An arginine on a helix, flanked by a methionine and a tyrosine, is the most distinctive residue of this site on a bacterial core-binding (CB) domain-containing protein. The starting antibody Fv meets it with both chains. All structures and outcomes here come from computation, not from binding experiments.

Target: MKPDDSWVNDWRYGLVPEKEREVSGHLLGVFQDFWRWAQLDQKSKTTRQRYGGALHALGGWAVEQIAEGKASEDVYQLLVEATSGGDGPLIHLDSEEWQRELDMVCRKLYQFLVSQS

Starting antibody: VH: EVQLQESGPSLVKPSQTLSLTCSVTGDSFTDDEWSWIRKFPGNKLEYMGYIDDSGRGYYHPSLKSRISITRDTSKNQYYLQLNSVTTEDTATYYCASELHEVWGAGTTVTVSS VL: DIVLTQSPATLSVTPGDSVSLSCRASQSAHRALHWYQQKSHESPRLLIKYASTLVSGIPSRFSGSGSGTDFTLSINSVETEDFGMYFCQQDVIVPYTFGGGTKLEIK

Computed backbone of the complex, before any changes:
Amino acid sequence: MKPDDSWVNDWRYGLVPEKEREVSGHLLGVFQDFWRWAQLDQKSKTTRQRYGGALHALGGWAVEQIAEGKASEDVYQLLVEATSGGDGPLIHLDSEEWQRELDMVCRKLYQFLVSQS
Amino acid sequence: EVQLQESGPSLVKPSQTLSLTCSVTGDSFTDDEWSWIRKFPGNKLEYMGYIDDSGRGYYHPSLKSRISITRDTSKNQYYLQLNSVTTEDTATYYCASELHEVWGAGTTVTVSS
Amino acid sequence: DIVLTQSPATLSVTPGDSVSLSCRASQSAHRALHWYQQKSHESPRLLIKYASTLVSGIPSRFSGSGSGTDFTLSINSVETEDFGMYFCQQDVIVPYTFGGGTKLEIK
């Protein structure tokens, strides 16, 4: 639901464990800042679950990209690049609804990320 | 496929309250952000405001004192209320969905004596 | 408020021509700049989102470019169904705003 330290353990890809842990800590920090910026603690349980699910999936995807050498290890830059087209990365290949929800959360995340510059 | 349809009066007298309904139909209905936009004679568009997935409204500053956007999720309806209208409020009014990236067909409202 | 200035106000062309429509923002919209088409008696239709992302179902003759303050919508080989109004819109800073529009009309 809400981003917490347990998410770091969920994002273990296994290829470069120490780098994965470091990056996961940075991603968690960004997602916790976003959570506060979007005032998600004040939203409905359904909304918090939607945002939590989307951010958790995005984090796992980001760690995988970094572990495989496919993306910047600067998590802020990685997230801006991943969201700057109006849709998030394609993660939910077999659920158009879940992917649509991910994409909407990514549009909000983009608004947050650019407001920090 | 999600479809939006605006409804309400086509004629409203000055100083009265304009009330419009956006009815939502389709196969997927989740919490969303719902916008109201209007198009004036002369093709000028104004983003009036939106209601977020928590029911909180966000409004254009020029309208803030007289606009209200609300919802009834059990009826799949979203509402616009604009108080104290003048002839300058004559426009075509649209509702729109952020999640589905679609607009309704629009409804034309004339404010006249 | 971010003011969006579209130019030209009117563009008269023959089907088959390629055209470019400009949208300039008074302060950075980053990539959160979107293009709509509105034909007579129709609702606006989203063509391009986030400066350059083509919306599903929109013909590939439409494309968008730019970021920050200068944005362009391009139509390669205009078809008769493309005539109408074109609006840019930003949603980076509340209040969200639209440009004044460009009318694409048959010469």
């Amino acid at each position: 639901m809400k981003p917490d330290d347990s998410w770091v353990n969920d994002w273990r890809y296994g290829l470069v464990p120490e780098k994965e842990r470091e990056v996961s800590g940075h991603l968690l920090g960004v997602f916790q800042d976003f959570w506060r910026w979007a005032q998600l603690d004040q939203k409905s349980k359904t909304t918090r679950q939607r945002y939590g699910g989307a951010l958790h999936a995005l984090g796992g995807w980001a760690v995988e990209q970094i572990a495989e050498g496919k993306a910047s290890e600067d998590v802020y830059q990685l997230l801006v690049e991943a969201t700057s087209g109006g849709d998030g990365p394609l993660i939910h290949l077999d659920s158009e609804e879940w992917q649509r929800e991910l994409d909407m959360v990514c549009r909000k995340l983009y608004q947050f990320l650019v407001s920090q510059s | 496929e999600v479809q939006l349809q605006e409804s309400g009066p086509s004629l409203v007298k000055p100083s009265q309250t304009l009330s419009l309904t956006c009815s939502v139909t389709g196969d997927s209905f989740t919490d969303d952000e719902w916008s109201w936009i209007r198009k004036f004679p002369g093709n000028k568009l104004e983003y009036m405001g939106y209601i977020d997935d928590s029911g909180r409204g966000y409004y254009h500053p020029s309208l803030k004192s007289r606009i209200s956007i609300t919802r009834d999720t059990s009826k799949n309806q979203y509402y616009l209320q604009l108080n104290s209208v003048t002839t300058e409020d004559t426009a075509t009014y649209y509702c729109a969905s952020e999640l589905h990236e679609v607009w309704g067909a629009g409804t034309t409202v004339t404010v006249s004596s | 408020d971010i003011v969006l200035t579209q130019s030209p106000a009117t563009l008269s062309v023959t089907p088959g021509d390629s055209v470019s429509l400009s949208c300039r923002a008074s302060q950075s919209a980053h990539r959160a700049l979107h293009w709509y088409q509105q034909k007579s008696h129709e609702s606006p239709r989203l063509l391009i989102k986030y400066a350059s992302t083509l919306v599903s179902g929109i013909p590939s003759r439409f494309s968008g470019s730019g970021s920050g303050t200068d944005f362009t919508l391009s139509i390669n080989s205009v078809e008769t169904e493309d005539f109408g109004m074109y609006f840019c819109q930003q949603d980076v800073i509340v209040p969200y705003t639209f440009g004044g529009g460009t009318k694409l009309e048959i010469k």

Numbering runs sequentially along each chain. Antibody residues are marked heavy-chain or light-chain, and all others are the target's. Each variant is built on the baseline, the best design so far.

## Variant 1: Both chains

Heavy-chain E33Y replaces a glutamate that touches Met104 and pairs with Lys108. Light-chain Y50H replaces a ring lying against Ser84, Gly85, Gly86, Arg107 and Tyr110. The result is a large predicted loss. The complex cannot be placed reliably, so losing the salt bridge or shrinking the ring are only possible explanations.

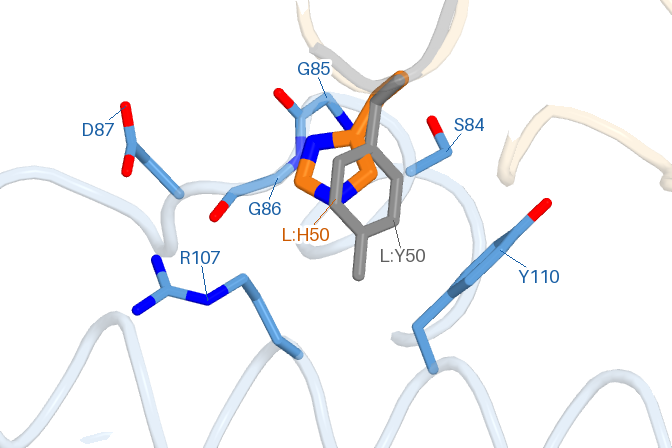
Light-chain Y50H laid onto the baseline pose near Ser84–Asp87, Arg107 and Tyr110, with old side chains gray, new ones orange and target residues blue. Here and below, any dashes link polar atoms that lie close in one sampled model; some don't hold up in repeat predictions, and the text doesn't count them.

## Variant 2: Neighbors in CDR-L1

Light-chain R31Y/A32G changes an arginine that hydrogen-bonds to Ser84's backbone and, through its own backbone, to Tyr110, plus an alanine that grazes Tyr110. A large predicted loss follows, again with an uncertain pose. Glycine may loosen the loop, but the changes cannot be separated.

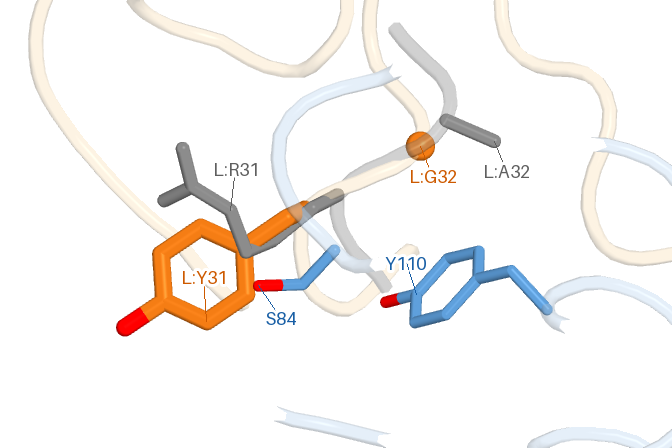
Light-chain R31Y/A32G with Ser84 and Tyr110.

## Variant 3: A ring in CDR-H2

Heavy-chain D53Y replaces an aspartate that forms salt bridges with Lys43 and Arg50 and a hydrogen bond with Thr47. This brings a predicted gain and becomes the baseline. The tyrosine rests against Ser44, while heavy-chain Asp31 now pairs with Arg50, perhaps compensating for the lost charge.

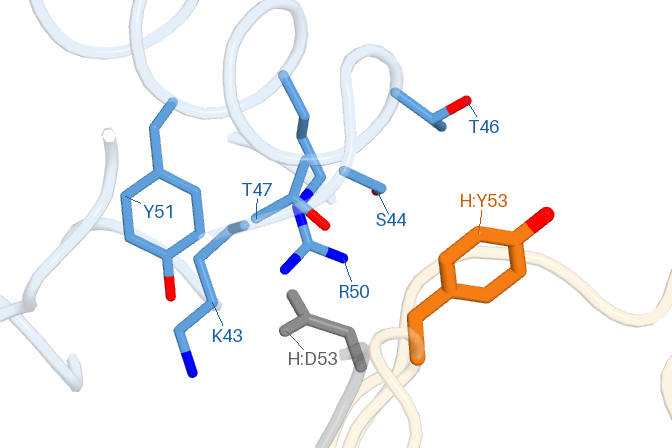
Heavy-chain D53Y near Lys43, Ser44, Thr47 and Arg50.

## Variant 4: Glycine and threonine

Heavy-chain D32G/S54T alters an aspartate that brushes Met104 and a serine that touches Lys43 and hydrogen-bonds to Ser44's backbone. The predicted loss is large. Neither replacement holds a lasting contact, and neighbors lose packing against Ser44, Arg50 and Met104, suggesting that the loops shift.

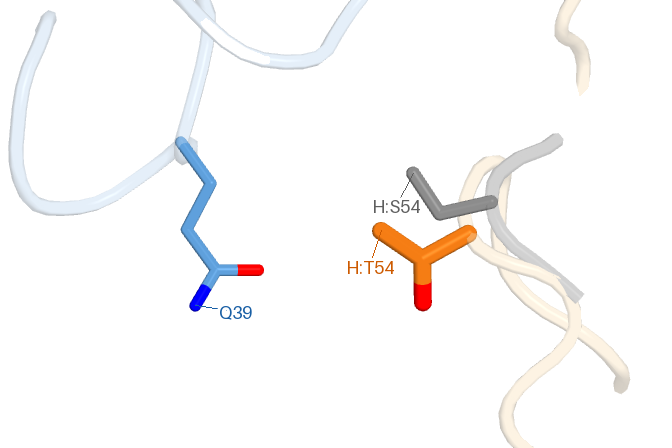
Heavy-chain S54T near Gln39, with the baseline laid onto the new pose.

## Variant 5: Two aliphatic side chains

Heavy-chain Y58I removes a ring at the fringe of Lys43, and light-chain R31L replaces the arginine bonded to Ser84 and Tyr110. Together they give a large predicted loss. Isoleucine finds no stable partner, and leucine keeps only the backbone bond to Tyr110. Losing the polar tips may matter, though heavy-chain contacts with Ser44 and Met104 also disappear.

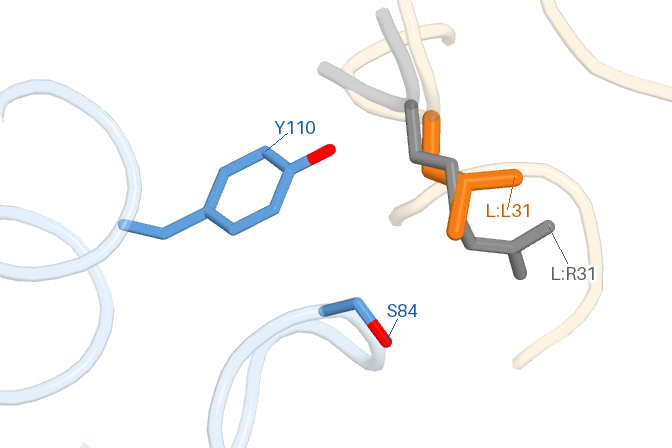
Light-chain R31L with Ser84 and Tyr110.

## Variant 6: Three heavy-chain loops

Before heavy-chain D31L/S54D/L99I, the aspartate engages Thr47 and Arg50, the serine meets Lys43 and Ser44, and the leucine touches Arg100, Glu101 and Met104. The trio yields a predicted gain and is carried forward.

Heavy-chain Leu31 settles against Tyr51 and Met104, heavy-chain Asp54 adds hydrogen bonds to Ser44 and Thr47, and heavy-chain Ile99 contacts Arg100, Asp103 and Met104. Leucine plausibly suits the nonpolar patch and aspartate the hydroxyls, but the credit is shared.

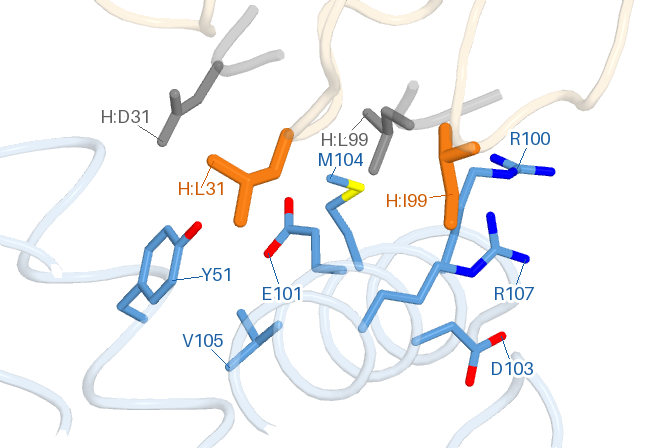
Heavy-chain D31L/L99I near Tyr51, Arg100, Asp103 and Met104.

## Variant 7: Positive charges and a proline

Heavy-chain Y53R replaces a ring now touching Thr46. Light-chain A32P/T53K changes the alanine beside Tyr110 and a threonine bonded to Gly85's backbone. The outcome is a large predicted loss.

The arginine touches Thr47, the proline meets Tyr110, and the lysine keeps the Gly85 bond while pairing with Asp87. However, heavy-chain contacts with Tyr51, Met104 and Arg107 drop away. Proline strain or repulsion near Arg50 could outweigh the additions.

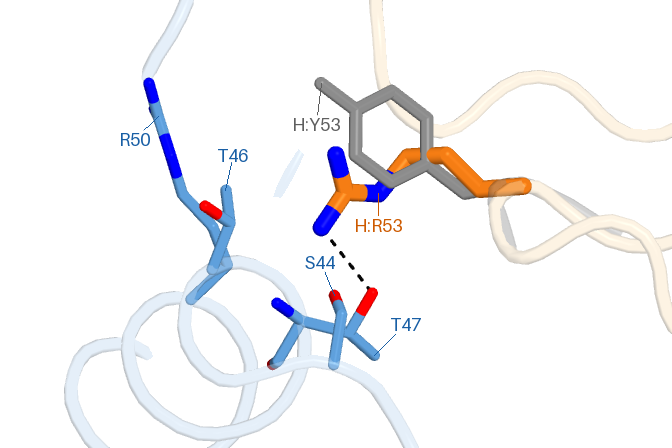
Heavy-chain Y53R near Ser44, Thr46, Thr47 and Arg50.

## Variant 8: Longer and bulkier

Heavy-chain D52E/R56F/I99R changes an aspartate paired with Lys43, an arginine bonded to Gln39, and the isoleucine against Arg100, Asp103 and Met104. It produces a predicted loss. Glutamate reaches both Lys43 and Lys108, and phenylalanine lies against Gln42 and Lys43. The new arginine, though, crowds Arg107, a likely source of repulsion.

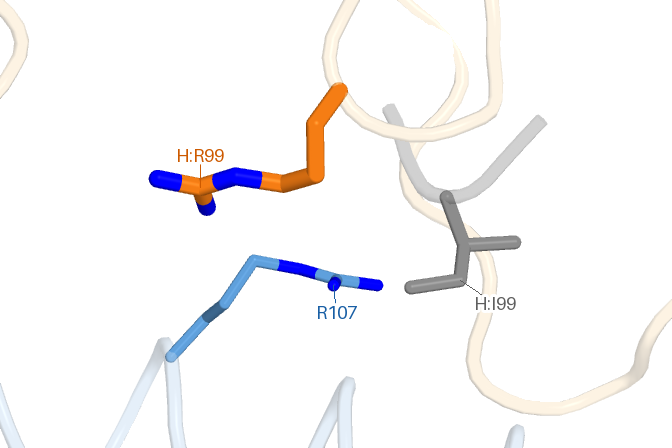
Heavy-chain I99R beside Arg107, with the baseline laid onto the new pose.

## Variant 9: Near Lys43 and Arg107

Heavy-chain Y58R/E101D replaces a tyrosine now hydrogen-bonded to Lys43 and a glutamate that pairs with Arg107 close to Asp87. This too is a predicted loss. The aspartate preserves the salt bridge, but the arginine has no consistent partner, so the missing Lys43 bond may be responsible.

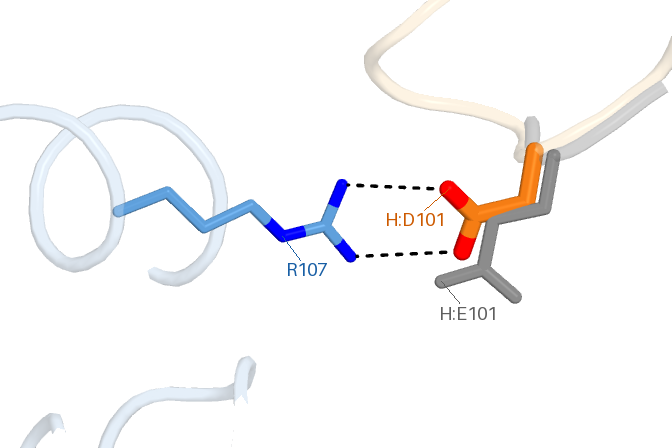
Heavy-chain E101D with Arg107.

## Variant 10: One acid in, one out

Heavy-chain Y53D restores the original aspartate in place of the ring against Thr46. Light-chain D91N neutralizes a residue whose backbone bonds to Gln111. The pair earns a predicted gain and becomes the baseline.

The aspartate only skims Thr47, the asparagine keeps the Gln111 bond, and heavy-chain Ile99 adds contact with Arg107. These small differences leave the gain unexplained. The earlier preference for tyrosine may have depended on neighbors that have since changed.

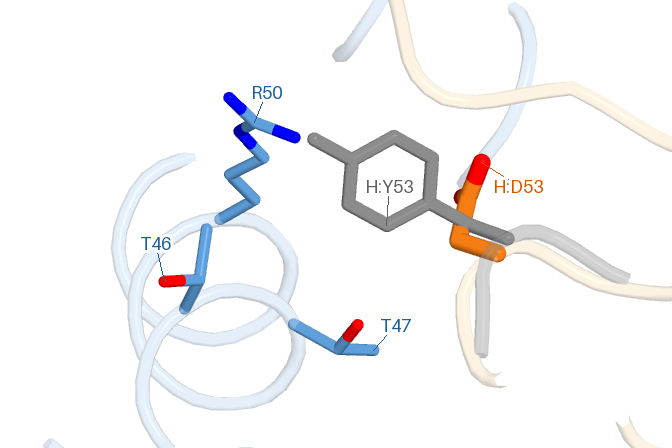
Heavy-chain Y53D near Thr46, Thr47 and Arg50.

## Variant 11: Along the helix

Heavy-chain T30Q/E98S changes a threonine against Arg100 and a glutamate that touches Met104 and holds Arg107 by a salt bridge and a backbone hydrogen bond. The prediction is essentially unchanged, and the baseline stays. Glutamine reaches Glu97, while serine retains the backbone bond. The salt bridge may be dispensable because heavy-chain Glu101 also pairs with Arg107, or new contacts may offset it.

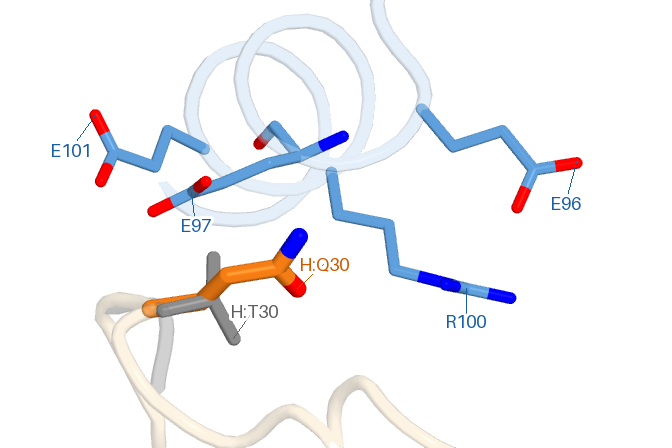
Heavy-chain T30Q near Glu96, Glu97, Arg100 and Glu101.

## Variant 12: Two acids

Heavy-chain L31D replaces the leucine now nestled among Arg50, Tyr51, Glu101 and Met104. Light-chain R31E reverses the charge of a residue whose backbone bonds to Tyr110. A large predicted loss results.

The glutamate keeps that bond and touches Ser84. The aspartate retains Arg50 but gives up Tyr51 and Met104 and sits near the target's Glu101. Lost packing and repulsion are plausible causes, though the charge reversal may contribute.

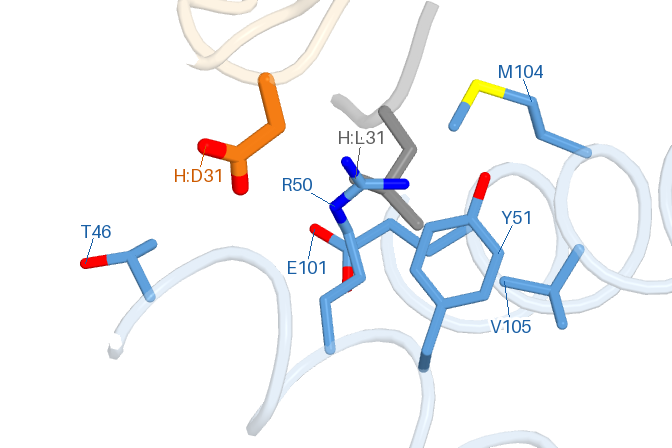
Heavy-chain L31D near Arg50, Tyr51, Glu101 and Met104.

## Variant 13: A phenyl ring

Heavy-chain D54F replaces the aspartate that touches Lys43 and hydrogen-bonds to Ser44 and Thr47. On its own, it causes a large predicted loss. The ring still lies against Lys43 and Ser44 but cannot form those bonds, suggesting that this spot needs hydrogen bonding more than bulk.

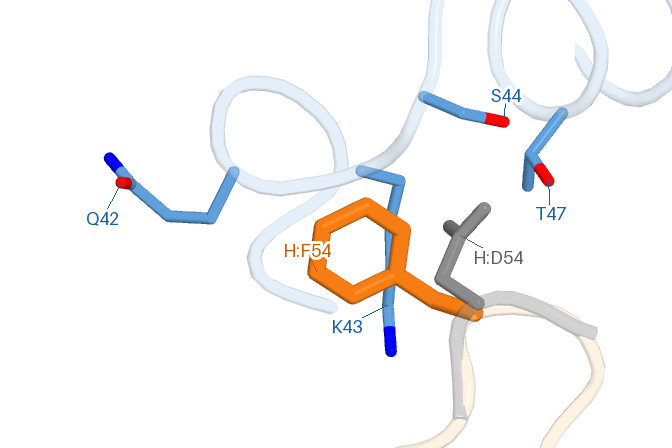
Heavy-chain D54F with Gln42, Lys43, Ser44 and Thr47.

## Variant 14: Histidine in CDR-H1

Heavy-chain D32H alters the aspartate at the edge of Met104, and the change is a predicted loss. Histidine touches and hydrogen-bonds to Arg50, but heavy-chain Leu31 loses Arg50, Tyr51 and Glu101. The new contact seems to displace a more valuable neighbor.

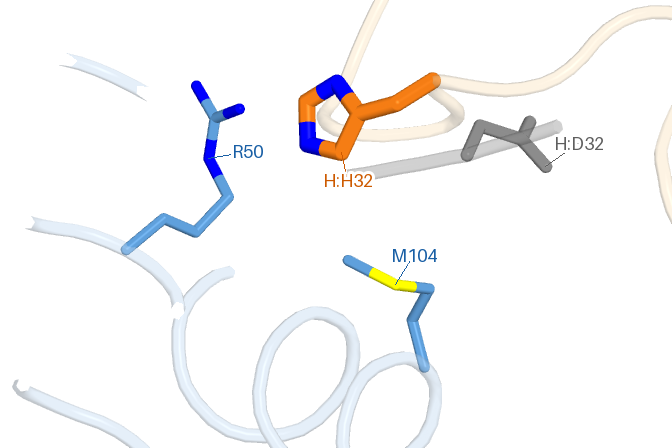
Heavy-chain D32H with Arg50 and Met104.

## Variant 15: Two tyrosines

Heavy-chain Y50M replaces a ring that brushes Lys108, and light-chain Y96G removes one hydrogen-bonded to Gln111. The variant shows a predicted loss. Neither replacement stays in touch with the target, and heavy-chain Leu31 trades Met104 for Thr47. The rings may support the surrounding loops as well as supplying the Gln111 bond.

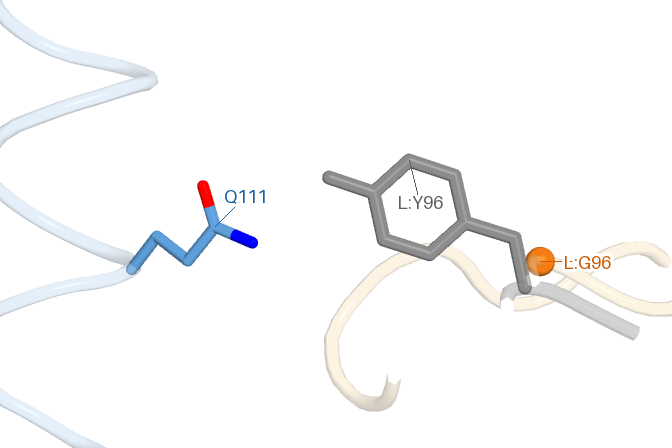
Light-chain Y96G with Gln111.

## What the target wants

The best design is variant 10, which differs from the start by heavy-chain D31L/S54D/L99I and light-chain D91N. It represents a large predicted gain overall, with a confidently modelled interface.

Final antibody: VH: EVQLQESGPSLVKPSQTLSLTCSVTGDSFTLDEWSWIRKFPGNKLEYMGYIDDDGRGYYHPSLKSRISITRDTSKNQYYLQLNSVTTEDTATYYCASEIHEVWGAGTTVTVSS VL: DIVLTQSPATLSVTPGDSVSLSCRASQSAHRALHWYQQKSHESPRLLIKYASTLVSGIPSRFSGSGSGTDFTLSINSVETEDFGMYFCQQNVIVPYTFGGGTKLEIK

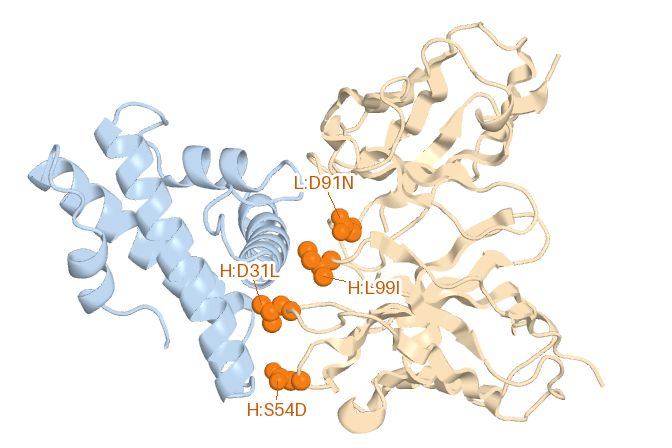
The final complex, with the target pale blue, the antibody pale orange and side chains that differ from the start as orange spheres.

The predictions favor aspartate at heavy-chain 54 to hydrogen-bond with Ser44 and Thr47, the clearest lesson from a single change. They also favor aliphatic side chains around Met104, with heavy-chain Leu31 and Ile99, although these were only tested in combinations. Acids at heavy-chain 33, 52 and 101 complement Lys108, Lys43 and Arg107, while heavy-chain Tyr58 adds a hydrogen bond to Lys43.

The favored design keeps light-chain Tyr50 across Ser84–Gly86, Arg107 and Tyr110, with light-chain Asn91 and Tyr96 bonded to Gln111. Light-chain Arg31 looks worth retaining, since every replacement accompanies a large predicted loss, though always alongside another change.

The predictions disfavor a nonpolar ring at heavy-chain 54 and histidine at heavy-chain 32. More tentatively, they argue against glycine in the contact loops, positive charge at heavy-chain 99 beside Arg107, and an acid at heavy-chain 31 beside the target's Glu101.